# Designing a minibinder against a Campylobacter DUF882 protein

The binder covers a surface of a Campylobacter DUF882 domain-containing protein formed by the N-terminus, a helix bearing acidic side chains, and a second helix's end with the loop that follows. Exposed hydrophobic residues lie among charged groups and backbone atoms available for hydrogen bonding.

Target sequence: MFKNIYFNNKELSCKCCGVNKIDDNFLALLIDIREHAKIPFIINSAYRCEEHNKAVGGAKNSKHLKGLAVDIAYKDSIELHKIIKSILDFDTLGKSRILIYKSFVHFDYDLATKEPIIKLM

Starting binder, a 90-residue helical protein: NYMAELIEAMRKNGLSKESIVQILLRNMRPFLVEKGILSEEEIKKIEDIARKEGAKGQIKALEIMLKKLKESGAEKEFVEKMLKRYENAQ

Predicted structure:
């Protein structure tokens, strides 16, 4: 596995317990996307343990629980466009889900996903 | 030759065959588009192949992209870019 020069362990870890169970293949994909986007990714959330996911109102089957999701902050429509475009440029298999919130994008990637989506939340 | 070197480096780093196929597919797509080697229509057709038949479709799509990459003369450039991106910055 090639080295990760973009994301430290703390920002990928669950905020309540400090555990990081991010999937290695998902992390490799996230690194590729970050390199292509050429802007810093500010990570609001990545891996969540069950306790923290419940506490923040996360879905029962949240991809954050599986280490297959990340919430990336954006400050304006220019950053939002770069993040989304870079995700889509790397989604040859059509397995990404992009959920757009006011100040961050939820991105997950799972081979079990049947249809890729972009959804306004 | 260049591609064999990259694949061997990825295998030595513990990547499975499935992971290697997926990593190459996702990185070749933007590279081939940015270089103008594949049109949007060609990319959509290749994506459809990759999405329809699981691992078999992914391998087939990769073979098509590899052929285009080799024919374009850009194989060395792609391999060098991949090795630098996945290795520690030097």
């Amino acid at each position: 596995m090639f080295k990760n020069i973009y994301f430290n362990n703390k920002e990928l870890s669950c905020k309540c317990c400090g555990v990081n169970k991010i999937d290695d293949n998902f992390l490799a994909l996230l690194i590729d996307i970050r390199e292509h986007a050429k802007i810093p990714f500010i990570i609001n959330s990545a891996y969540r343990c069950e306790e923290h996911n419940k506490a923040v109102g996360g879905a029962k089957n949240s991809k954050h629980l599986k280490g297959l999701a990340v919430d990336i902050a954006y400050k304006d429509s220019i950053e939002l466009h770069k993040i989304i475009k870079s995700i889509l440029d790397f989604d040859t298999l059509g397995k990404s889900r992009i959920l757009i919130y006011k100040s961050f994008v939820h991105f997950d990637y799972d081979l079990a996903t049947k249809e890729p989506i972009i959804k306004l939340m | 030759n260049y591609m064999a070197e990259l694949i061997e480096a990825m295998r030595k780093n513990g990547l499975s065959k499935e992971s290697i196929v997926q990593i190459l597919l996702r990185n070749m797509r933007p590279f081939l588009v940015e270089k103008g080697i594949l049109s949007e229509e060609e990319i959509k057709k290749i994506e459809d192949i990759a999405r329809k038949e699981g691992a078999k479709g992914q391998i087939k799509a990769l073979e098509i992209m590899l052929k285009k990459l080799k024919e374009s003369g850009a194989e060395k450039e792609f391999v060098e870019k991949m090795l630098k991106r996945y290795e520690n910055a030097q």

All structures and changes in binding described here come from computation, and none is a laboratory measurement. Each design is made from the best one so far, called the baseline, and compared with it.

## 1. R26L and R29F

These replacements in binder helix 2 are predicted to destabilize the complex greatly. In the baseline, R26 lies against the target's L29 and F90 and forms a salt bridge with its D32, while the binder's R29 pairs with target D89. Hydrophobic side chains cannot balance those acids, a plausible cause. The variant has no reliable placement on the target, so its own contacts are unknown.

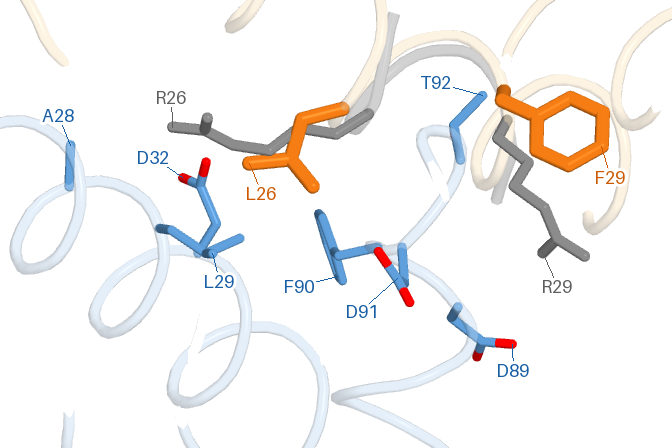
R26L and R29F overlaid on the baseline pose near target D32, D89 and F90, with old side chains gray, new ones orange and target residues blue. These views use one predicted model apiece and draw its polar contacts as dashes; some don't hold up in repeat predictions, and the text doesn't count them.

## 2. R26Q and M82K

This pair is predicted to stabilize the complex by a wide margin. Q26 gives up arginine's salt bridge with target D32 and hydrogen bonds to target Y109. In helix 5, where M82 had no steady contact, K82 now pairs with D32. The binder's L25 also gains contact with target T92.

Moving the positive charge may keep D32 satisfied while freeing position 26 for another partner, though neither replacement is tested alone. Both carry forward into the new baseline.

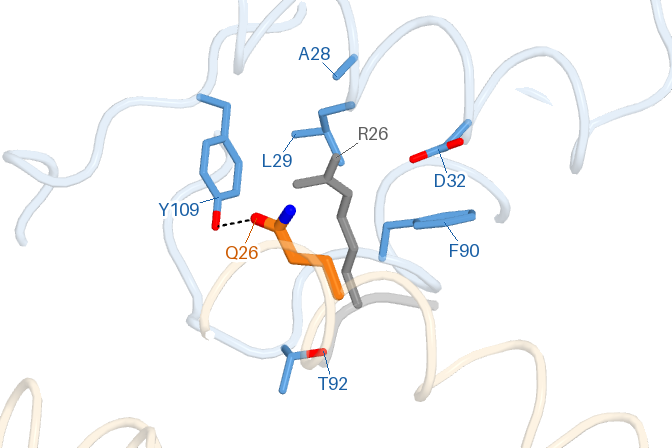
R26Q among target L29, D32, F90 and Y109.

## 3. N13Q and R29K

A large destabilization is predicted for these two replacements. N13, in helix 1, touches target M1 and hydrogen bonds to its backbone. R29 lies against target D89 and T92, engaging both the charge and backbone of D89. Each replacement keeps the chemistry but alters the reach, which can matter for hydrogen bonds. The variant's pose is too uncertain to show which is responsible.

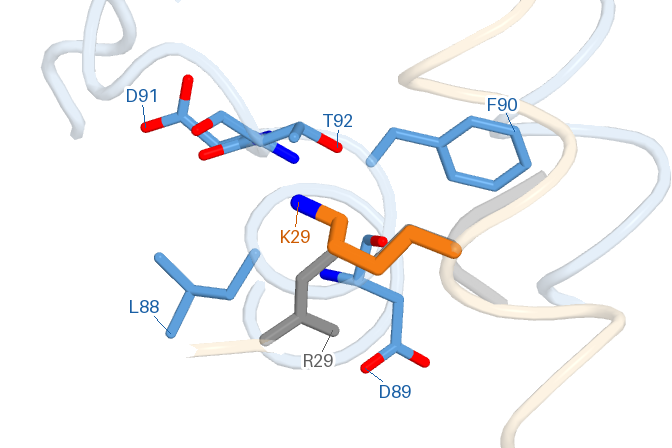
R29K overlaid on the baseline pose beside target D89 and T92.

## 4. E34L and R85E

Together, these are expected to destabilize the complex severely, and no dependable pose emerges. E34, in helix 2, hydrogen bonds to target H36, which a leucine side chain cannot do. R85, in helix 5, rests against target F2, shares a backbone hydrogen bond with K3, and forms salt bridges with D32 and E35. Glutamate would probably be repelled by those acids.

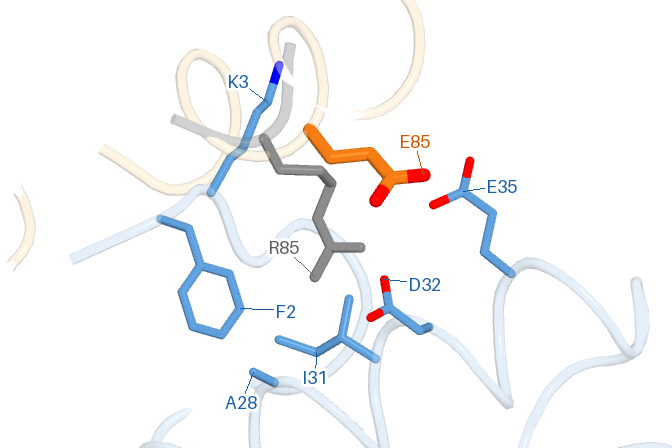
R85E overlaid on the baseline pose near target F2, K3, D32 and E35.

## 5. L25F and A89G

The complex is predicted to be far less stable with this pair, and its arrangement is uncertain. The binder's L25, in helix 2, touches target T92 and hydrogen bonds to it through the backbone, so a bulky ring might crowd that approach. Near the binder's C-terminus, glycine removes the methyl group that A89 presents to target F2.

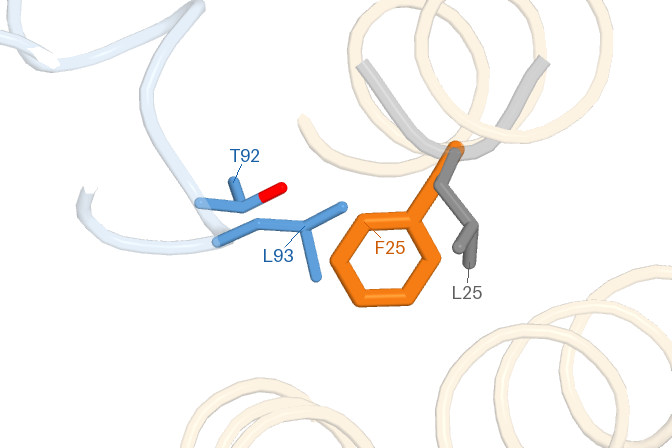
L25F beside target T92 and L93.

## 6. E47S and Q58K

Here the prediction is a strongly destabilized complex. E47 in helix 3 leans on target T92, and Q58 in helix 4 on target L93. Serine may be too short to reach, while lysine brings a charge near a hydrophobic side chain. Without a trustworthy pose, both explanations remain tentative.

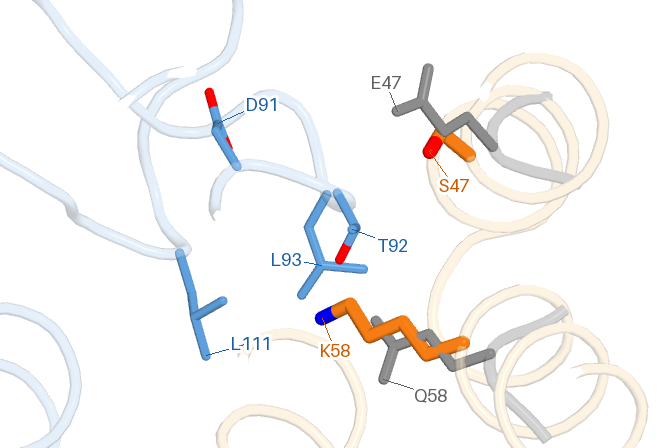
E47S and Q58K around target T92 and L93.

## 7. E34S and R85L

These replacements are predicted to destabilize the complex sharply, leaving the binder's position unresolved. Serine retains a polar group but may fall short of target H36. Leucine could still touch target F2, yet offers D32 and E35 no countercharge. This hints that merely avoiding a negative charge at 85 is insufficient, although position 34 changes too.

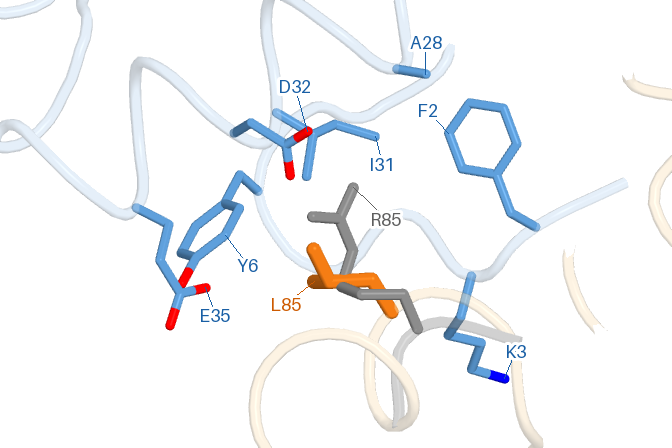
R85L near target F2, D32 and E35.

## 8. S19E and E47A

With this pair, predicted stability drops steeply and the binder cannot be placed reliably. S19, in helix 2, hydrogen bonds to target N25, and the longer, charged glutamate may not fit that spacing. Alanine at 47, like serine earlier, removes much of the side chain that meets target T92.

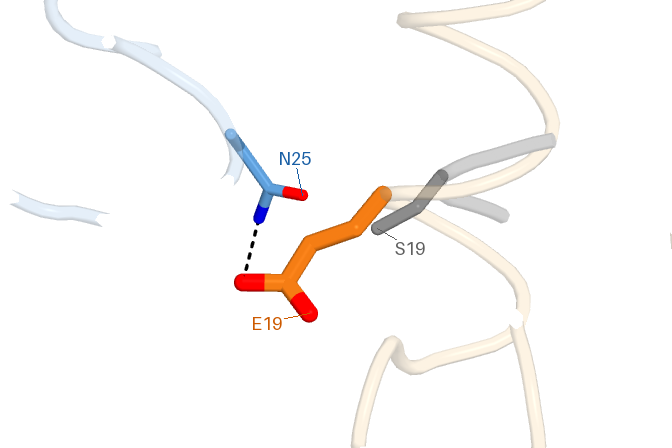
S19E beside target N25.

## 9. Q22Y and Q26K

Major destabilization of the complex is predicted for this design. Q22, in helix 2, sits against target L93 and L111, where tyrosine may be too large. Lysine at 26 swaps the neutral amide that bonds to target Y109 for a charge, perhaps unnecessary with K82 serving D32. No credible pose is available to check either idea.

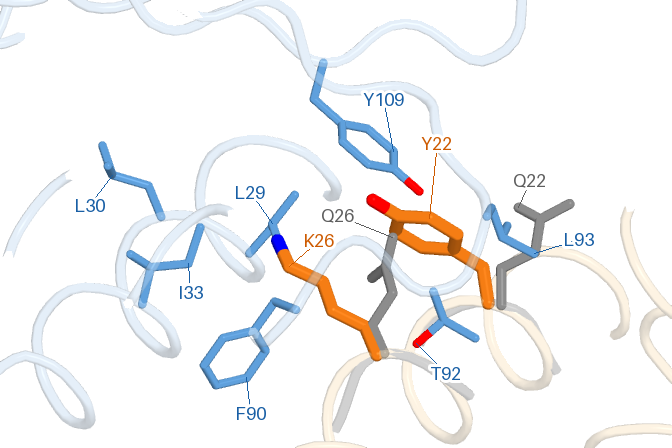
Q22Y and Q26K overlaid on the baseline pose near target F90, L93 and Y109.

## 10. L25E and A89V

This combination is expected to destabilize the complex substantially, and its pose is again uncertain. Glutamate puts a negative charge where leucine meets target T92, close to the target's acidic D89 and D91. Valine adds branching where the binder's small A89 touches target F2. Repulsion or crowding could each contribute.

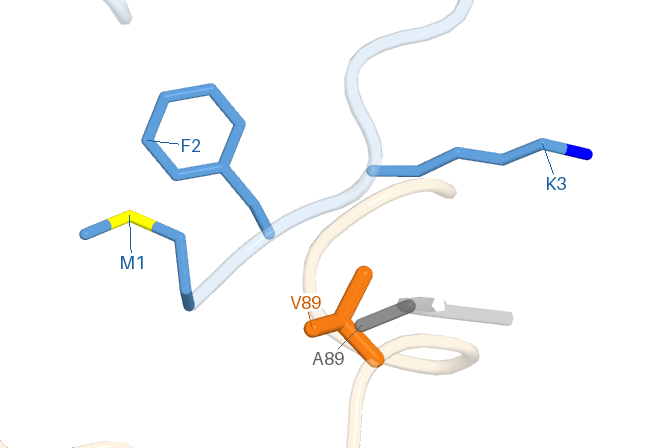
A89V overlaid on the baseline pose beside target M1, F2 and K3.

## 11. E34D and R85D

The two aspartates are predicted to leave the complex much less stable, with no well-defined pose. Position 34 keeps its charge but loses reach toward target H36. Position 85 again sets an acid against target D32 and E35. Every loss of R85 has accompanied a change at 34, so its importance is inferred mainly from its baseline contacts.

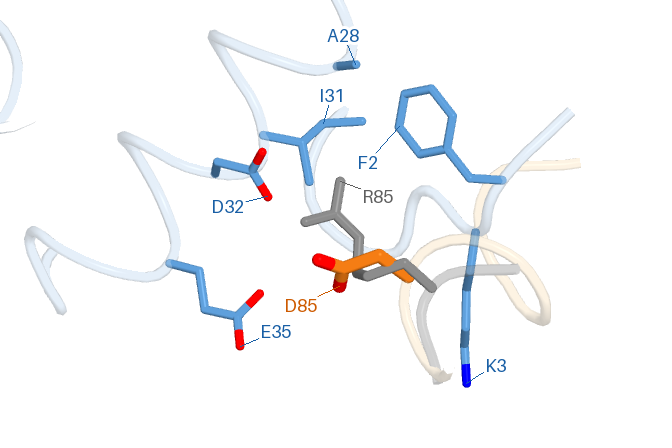
R85D overlaid on the baseline pose near target D32 and E35.

## 12. N27F and Y86F

Modelling indicates that these phenylalanines destabilize the complex heavily. N27, in helix 2, hydrogen bonds to target D32, which a phenyl ring cannot do. Y86F, in helix 5, keeps the ring that meets target F2 and removes only a hydroxyl. N27F therefore looks more disruptive chemically, but the unresolved pose cannot confirm this.

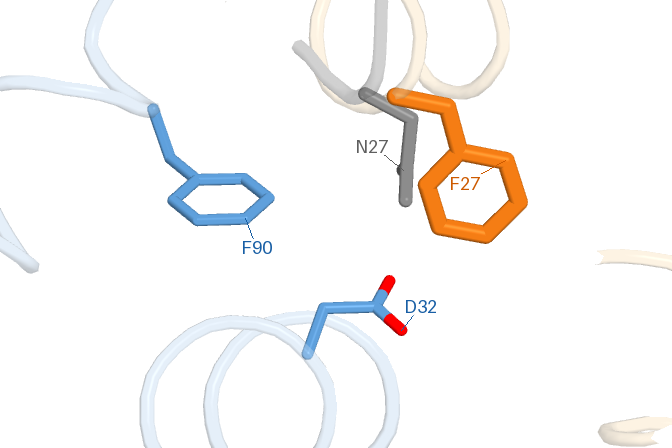
N27F overlaid on the baseline pose beside target D32 and F90.

## 13. L15I and Q90L

A much less stable complex is predicted with these loop replacements, and no convincing pose is found. The binder's L15 only grazes target N25, and its terminal Q90 has no consistent partner. The contacts do not explain this result.

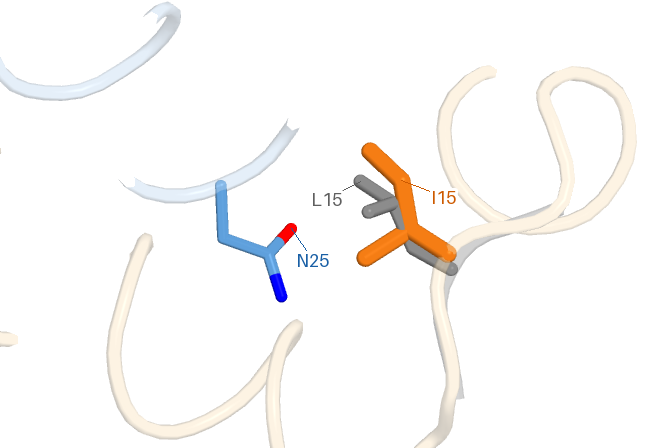
L15I overlaid on the baseline pose near target N25.

## 14. L25I and E34N

This pair is predicted to destabilize the complex considerably. The binder's I25 still touches target T92, but the backbone hydrogen bond is gone, and N34 only brushes target H36 where glutamate had bonded to it. Isoleucine branches close to the backbone and may shift the helix, while asparagine is shorter than glutamate. Either could cost a hydrogen bond.

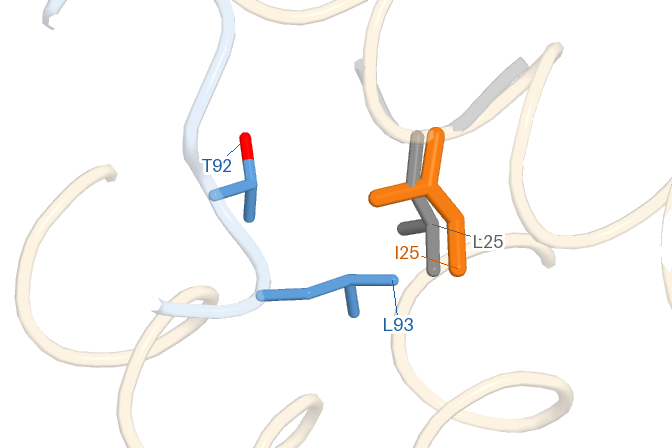
L25I beside target T92 and L93.

## 15. L15I and R51I

These isoleucines are expected to destabilize the complex markedly, leaving its geometry in doubt. R51, in helix 3, hydrogen bonds to the backbone of target D91 and T92 and lies along L93. Isoleucine has no side-chain donors to replace those bonds. However, L15I also appears in design 13, so the loss cannot be assigned to R51I alone.

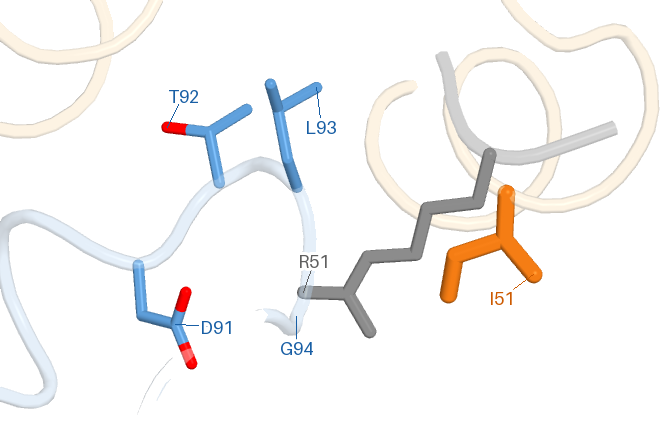
R51I overlaid on the baseline pose along target D91, T92, L93 and G94.

## 16. Q22I and R29K

These replacements are predicted to stabilize the complex. I22 keeps glutamine's contacts with target L93 and L111, and its hydrophobic side chain plausibly suits those leucines better. K29 loses the salt bridge with target D89 but stays against D89 and T92, hydrogen bonding to the backbone of both L88 and D89. Elsewhere, binder R85 gains contact with target K3, while binder L25 loses its packing against T92 but keeps the backbone bond.

Both replacements carry forward. Since R29K is tolerated here, N13Q becomes the likelier problem in design 3, unless Q22I compensates for the lysine.

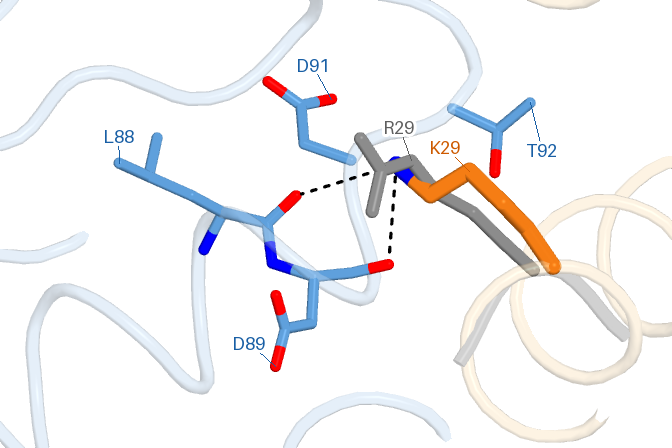
R29K beside target L88, D89 and T92.

## The resulting binder

Design 16 is the best overall, combining Q22I, R26Q, R29K and M82K. Its interface is modelled with confidence, and the complex is predicted to be far more stable than the starting one.

Final sequence: NYMAELIEAMRKNGLSKESIVIILLQNMKPFLVEKGILSEEEIKKIEDIARKEGAKGQIKALEIMLKKLKESGAEKEFVEKKLKRYENAQ

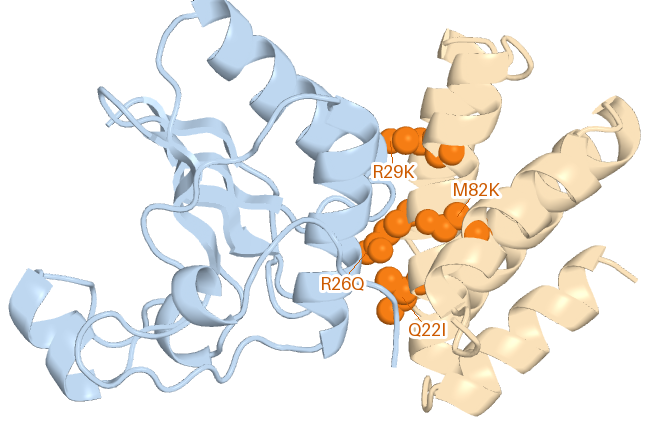
The final complex, with the target pale blue, the binder pale orange and side chains that differ from the start as orange spheres.

## What this target wants from a binder

Because replacements come in pairs, each positional preference is an inference. At the target's acidic helix, the predictions favor positive and polar partners: K82 and N27 for D32, and R85 for D32 and E35. Nearby, they favor neutral Q26, touching target L29 and bonding to Y109.

Around the target's L88 to G94 stretch, they favor long, basic donors at binder positions 29 and 51 to reach the backbone. A medium-sized hydrophobic residue, I22, suits target L93 and L111, with binder L25, P30, E47 and Q58 completing the cover. Binder N13 and Y86 meet target M1 and F2, and the small S19 bonds to target N25.

The predictions argue against acids at binder position 85, hydrophobic substitutes for hydrogen-bonding side chains, added bulk at 19 or 25, aromatic bulk at 22, and shortening E34 or E47. Even conservative replacements deserve caution, since reach and branching appear to matter alongside charge.